User: The target is PemK, a growth inhibitor from Faecalitalea cylindroides, possibly just one domain of it: MIQTSTIITIIHSRRHREMVRYGDVHWCSLPTYNDFILDKNRPCLIISNDFQNQGSSTVQVCPLTTSMKRMDLPCHVHTHCGVVRTEQILTIDKDTVGRRMGALSDAELRQVKTSLMVQLGIL
The starting binder is this nanobody: QVQLVESGGGLVQPRGSLRLSCAASGFTDRIYTVSWYRQAPGKEREMVSTIFFGDDGTNYSDSVKGRFTISRDNAKNTVYLHMNSLKPEDTAVYYCNALTRYGSPWGQGTQVTVSS

Predicted starting complex, target first:
């Protein structure tokens, strides 16, 4: 059976569809914690580096919100994709990362990095 | 607390220039960044430029690279946005935002209108 090209196509499609990259925004199914119900979904920014993103079963993310209620928090970074909540640093299974919704600019990502450093006490 | 006051907005012709000022006052002893954002009617607030106080590094959105320059004057506790080659799509309210350890305050905004 002449299926070699079909196998390569399937493998290529899965690898391309599963690529998770630093700075991209994906729709994610977040795990249930003590304050969650099952299947809570929201946009999340991938904040783990691409070595981990490629080589690990887990990634780190920060969720985004459209809420403007706390505009002046240092852990909230306003971007064209929404407000990144850097106080919520989550490790999630890469299998729970869904479709890509967009990406932050390099300028926005540098602001997110600075906010993360403040949040983590590095700055 | 840090307070921010923007100034320098106004009406300008296309290809014109404008300088916005963001004056910081209060407890300014640990500002990490100052950013300029802008918001046109019906649109989300978008980042324009940031200056990083640690190394005086600067970033710009793609839409303003090569036309806008951010700088600071430490003696006056003021950050500037020098806007050149202005276009009608630069029309917006411009806000400054400071990232500090204790808060991320915004100024009140200053209107920039580019019309021909």
Where is the site?

Reply: It spans the target's helical stretch from Ala107 to Val118, the strand from His76 to His78, and loop residues including Met71 to Pro74 and Leu123. Numbering is sequential along each chain, without an antibody scheme. All structures and outcomes here are computed, with no experimental check.

User: What does F52L do to binding strength?

Reply: Predicted strength is essentially unaffected. In CDR2, leucine rests against the target's Arg110 as phenylalanine does. The binder's Asp55 loses its salt bridge to that arginine while Asn59 gains a hydrogen bond to it, perhaps compensating. The start remains the working design.

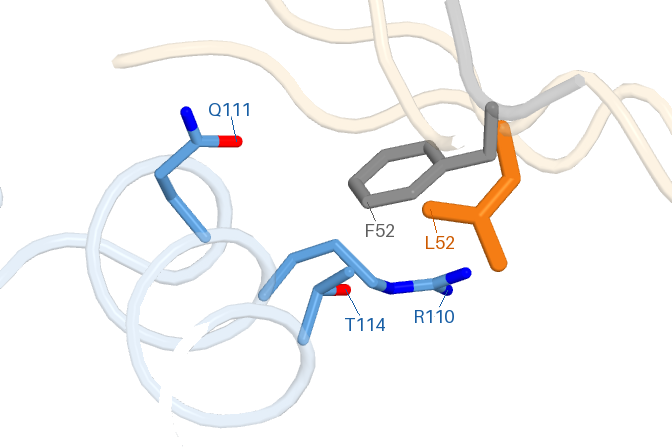
F52L near the target's Arg110, Gln111 and Thr114, with the old side chain gray, the new one orange and target residues blue. The close-ups each come from a single predicted structure, whose polar contacts are dashed; a bond that most other predictions lack is treated as absent in the text.

User: Is T50H with Y102V expected to enhance or reduce affinity?

Reply: It is expected to do neither. Thr50 in CDR2 only grazes the target's Gln111, whereas histidine packs against Gln111 and Ala107 and hydrogen-bonds to the Ala107 backbone. The binder's Met47 loses contact with Gln111, and CDR3 position 102 stays peripheral. Neither substitution is kept.

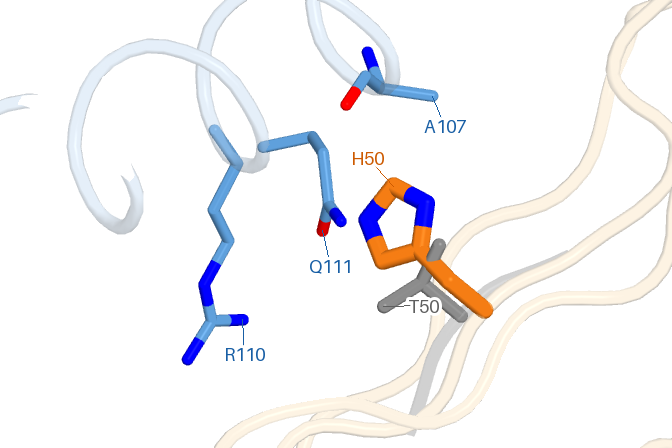
T50H beside the target's Ala107, Arg110 and Gln111.

User: Is S104Y worth pursuing?

Reply: No, it is predicted to bind far worse. Ser104 in CDR3 pairs backbone to backbone with the target's Asp72 and nestles against Asp72 and Pro74. With tyrosine, no reliable binding arrangement emerges; a rigid ring may fit poorly against this loop.

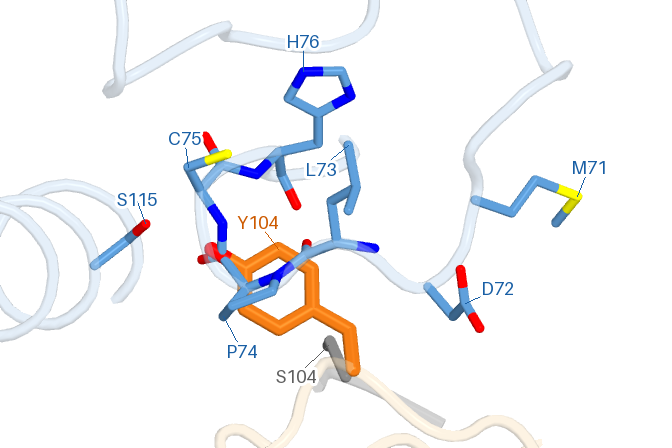
S104Y overlaid on the earlier design's pose, near the target's Asp72, Pro74 and His76.

User: What is the impact of S104I?

Reply: Predicted binding falls sharply, and the nanobody cannot be placed confidently. Isoleucine branches right beside the backbone, which might disturb the pairing with the target's Asp72.

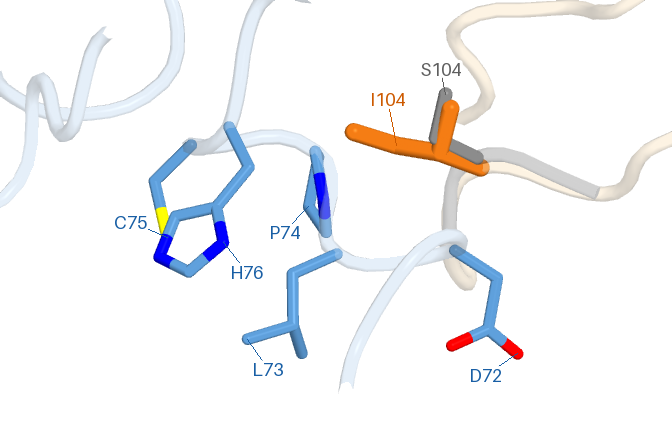
S104I overlaid on the earlier design's pose, along the target's Asp72 to His76.

User: Should F52Y with S104R raise or lower affinity?

Reply: The pair is expected to raise it, and becomes the working design. Tyr52 keeps the packing on the target's Arg110 and adds a hydrogen bond to the Gln111 backbone. Arg104 preserves the Asp72 pairing and hydrogen-bonds to the target's Ser115 and the backbone of Pro74 and His76. Its flexible chain and polar tip seem to suit this loop.

The target's Gln111 also trades contacts with the binder's Thr33 and Met47 for hydrogen bonds with Ser35, Tyr37 and Thr50. This variant alone cannot divide the credit between the substitutions.

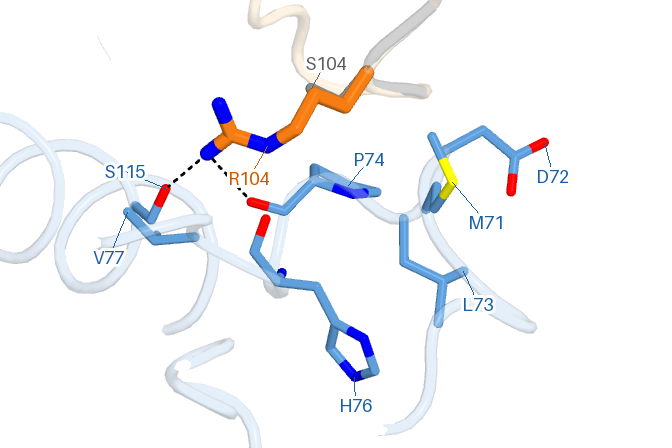
S104R among the target's Asp72, Pro74, His76 and Ser115.

User: Is D55Y worth taking forward?

Reply: No, modelled binding is weaker. Asp55 in CDR2 forms a salt bridge with the target's Arg110, which tyrosine merely brushes. Removing the complementary charge probably contributes.

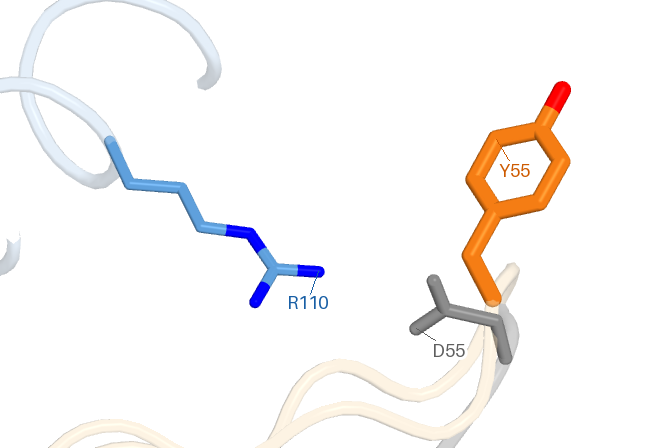
D55Y beside the target's Arg110.

User: How does Y32D with Y52R affect binding?

Reply: Predicted strength drops steeply, with no dependable pose. Tyr32 in CDR1 normally covers the target's hydrophobic Val118 and Leu123, a poor setting for aspartate. Arginine at 52 would bring positive charge beside the target's Arg110. Either could be responsible.

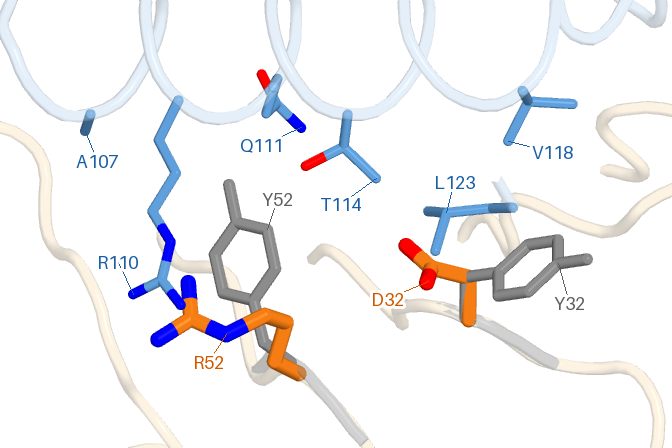
Y52R and Y32D overlaid on the earlier design's pose, near the target's Arg110, Gln111, Val118 and Leu123.

User: Is D55F likely to be enhancing or reducing?

Reply: It is expected to be strongly reducing, and its placement is uncertain. Like tyrosine, phenylalanine cannot form the salt bridge with the target's Arg110, and it may be even less suited to this polar spot.

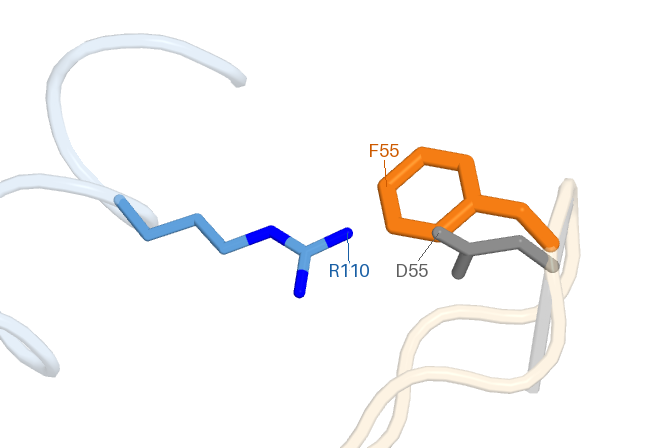
D55F overlaid on the earlier design's pose, beside the target's Arg110.

User: Is T50H by itself worth pursuing?

Reply: No, predicted binding is much worse. Thr50 now hydrogen-bonds to the target's Gln111, whereas histidine only packs against it. The binder's Ser35 and Tyr37 lose their bonds to Gln111 too, although Tyr52 gains one. Histidine was tolerated earlier alongside Y102V, so its cost here plausibly comes from disrupting a network the start lacks.

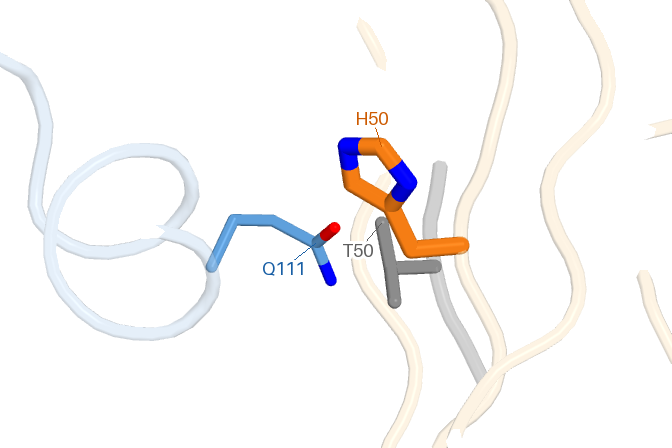
T50H beside the target's Gln111.

User: What effect does T100N have?

Reply: Computed binding is about the same, so Thr100 stays. Either residue at this CDR3 position only skims the target's Pro74 and Val118. The binder's Arg101 loses its hydrogen bond to the target's Leu123 backbone, without evident cost.

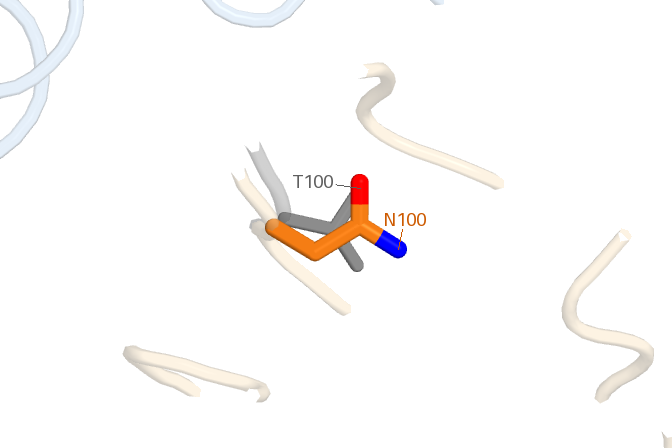
T100N, with no target residue close enough to be drawn.

User: Would G57V enhance or reduce affinity?

Reply: Neither, by the prediction. Valine in CDR2 packs against the target's Arg110, which glycine hardly reaches, but the added contact brings no clear benefit. Gly57 stays.

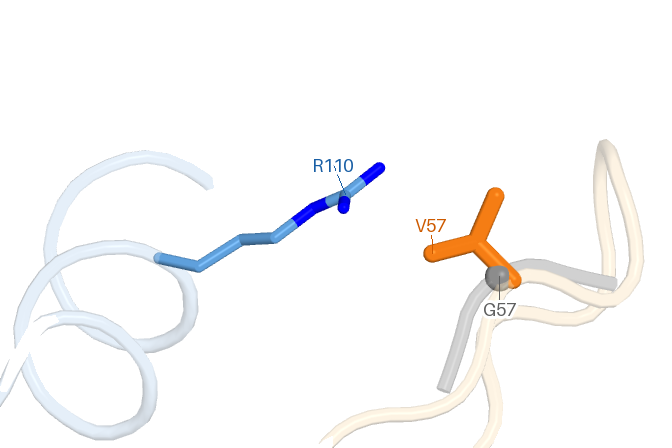
G57V beside the target's Arg110.

User: Does R101S merit pursuing?

Reply: No, it is predicted to bind less well. Arg101 in CDR3 hydrogen-bonds to the target's Leu123 backbone, while serine makes only glancing contact with Pro74 and Val118. T100N loses the same bond harmlessly, so arginine's length or charge may also matter.

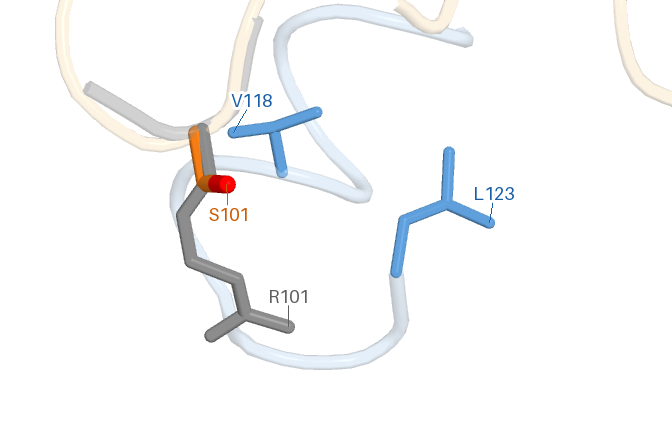
R101S near the target's Val118 and Leu123.

User: How does T33R change binding strength?

Reply: Predicted strength decreases greatly, and no trustworthy pose is found. Thr33 in CDR1 has only marginal contact with the target's Thr114, so lost contacts explain little. Arginine may be too large to sit against the helix here.

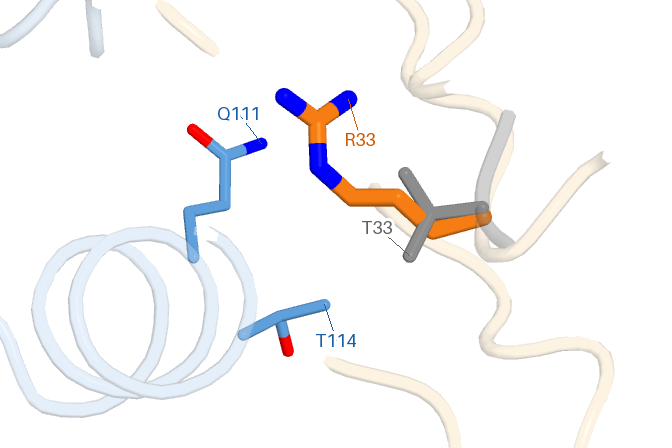
T33R overlaid on the earlier design's pose, near the target's Gln111 and Thr114.

User: Is R101S with R104S expected to help or hurt affinity?

Reply: It is expected to hurt. Ser101 has no lasting target contact. Ser104 retains the Asp72 pairing but lacks arginine's bonds to the target's Pro74, His76 and Ser115. Gln111 also returns to its starting partners, which R101S alone does not cause, suggesting that Arg104 supports that network. Since R101S is already unfavorable, the cost of R104S is unclear.

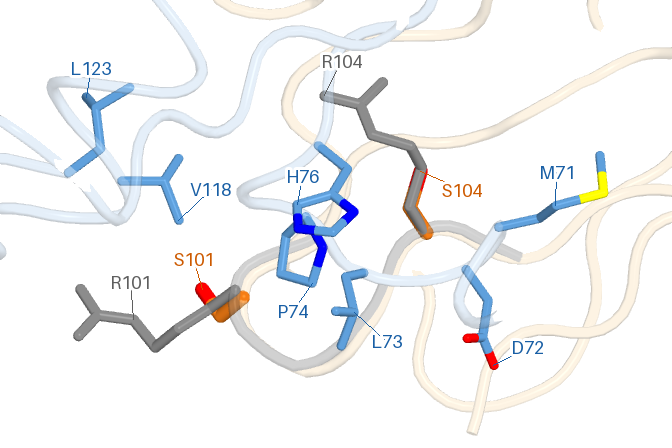
R104S and R101S near the target's Asp72, Pro74, His76 and Leu123.

User: Is Y52G worth following up?

Reply: No, modelled binding worsens. Glycine gives up most of the packing on the target's Arg110 and the bond to the Gln111 backbone. The binder's Tyr37 also loses its bond to Gln111, and renewed contacts from Thr33 and Met47 apparently fail to compensate.

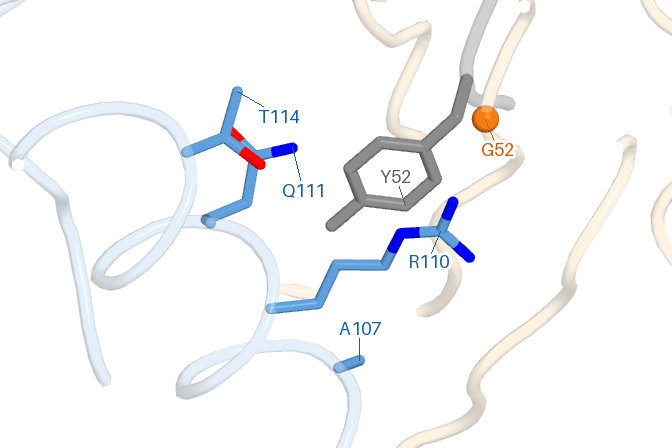
Y52G near the target's Arg110, Gln111 and Thr114.

User: What is the impact of G103R?

Reply: Predicted binding strength increases, making this the working design. Like glycine, Arg103 in CDR3 lies at the fringe of the target's Asp72 and Pro74, so direct contacts do not explain the gain. Neighboring Arg104 now packs against the target's Leu73. A steadier loop or attraction to Asp72 is possible.

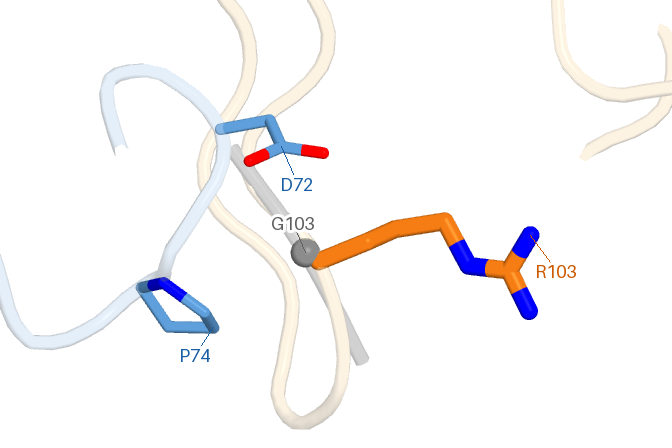
G103R near the target's Asp72 and Pro74.

User: Would Y52F be affinity-enhancing or affinity-reducing?

Reply: It is expected to be reducing. Phenylalanine still lies against the target's Arg110 but loses the hydrogen bond to the Gln111 backbone. Only the hydroxyl is removed, which suggests it contributes in its own right.

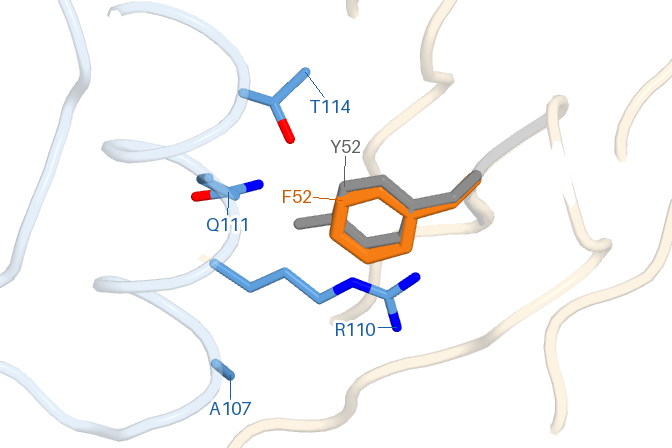
Y52F near the target's Arg110 and Gln111.

User: Is L99I worth pursuing?

Reply: No, it is predicted to bind far worse. Leu99 in CDR3 packs against the target's Pro74 and Thr114, bridging loop and helix, while isoleucine only brushes them and their neighbors. The binder's Tyr37 loses its bonds to the target's Gln111 and His78 backbone, and Arg104 trades a Leu73 backbone bond for one to Gln111. The residues are equal in size, so shape probably decides this.

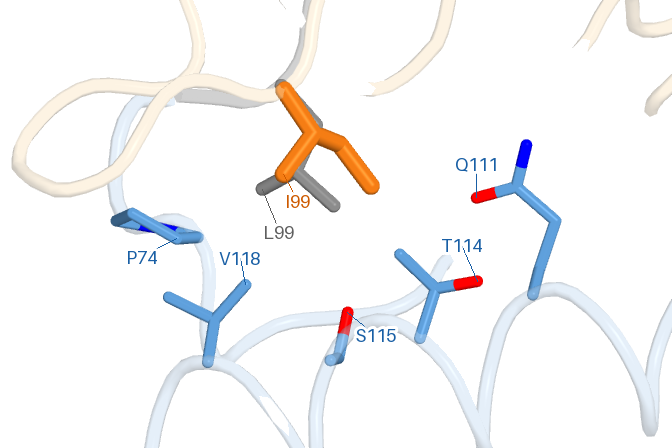
L99I among the target's Pro74, Gln111, Thr114, Ser115 and Val118.

User: Which design is best overall?

Reply: The one carrying F52Y, G103R and S104R, which has a confidently modelled interface and is predicted to bind far better than the start: QVQLVESGGGLVQPRGSLRLSCAASGFTDRIYTVSWYRQAPGKEREMVSTIYFGDDGTNYSDSVKGRFTISRDNAKNTVYLHMNSLKPEDTAVYYCNALTRYRRPWGQGTQVTVSS

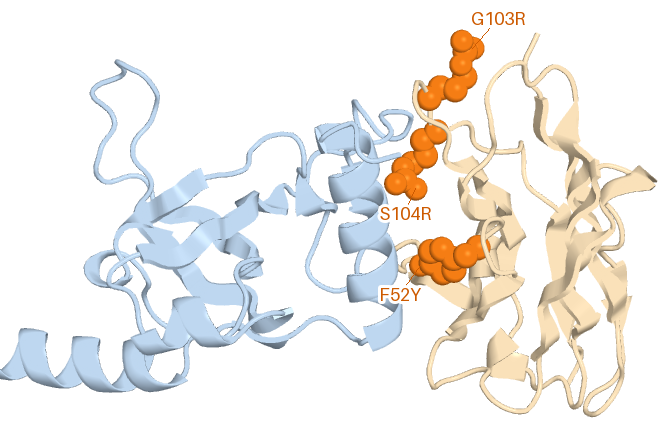
The whole final complex, with the target pale blue, the binder pale orange and side chains that differ from the start shown as orange spheres.

User: What does this target want from a binder?

Reply: Along the target's helix, the predictions favor a polar network around Gln111, supplied by the binder's Ser35, Tyr37, Thr50 and the Tyr52 hydroxyl. The target's Arg110 suits a ring at binder position 52 and an acid at 55.

At the target's Met71 to Pro74 loop, they favor Arg104, which keeps the backbone pairing and reaches further polar partners, with Arg103 beside it and leucine at 99. The binder's Tyr32 and Arg101 engage the Leu123 end, while framework Tyr37 and Trp106 hold the target's His78 and Met71.

They disfavor tyrosine or isoleucine at binder position 104, isoleucine at 99, aromatics at 55, arginine at 33, serine at 101, glycine or phenylalanine in place of Tyr52, and Y32D paired with Y52R. Histidine at 50 is also best avoided once the Gln111 network is in place.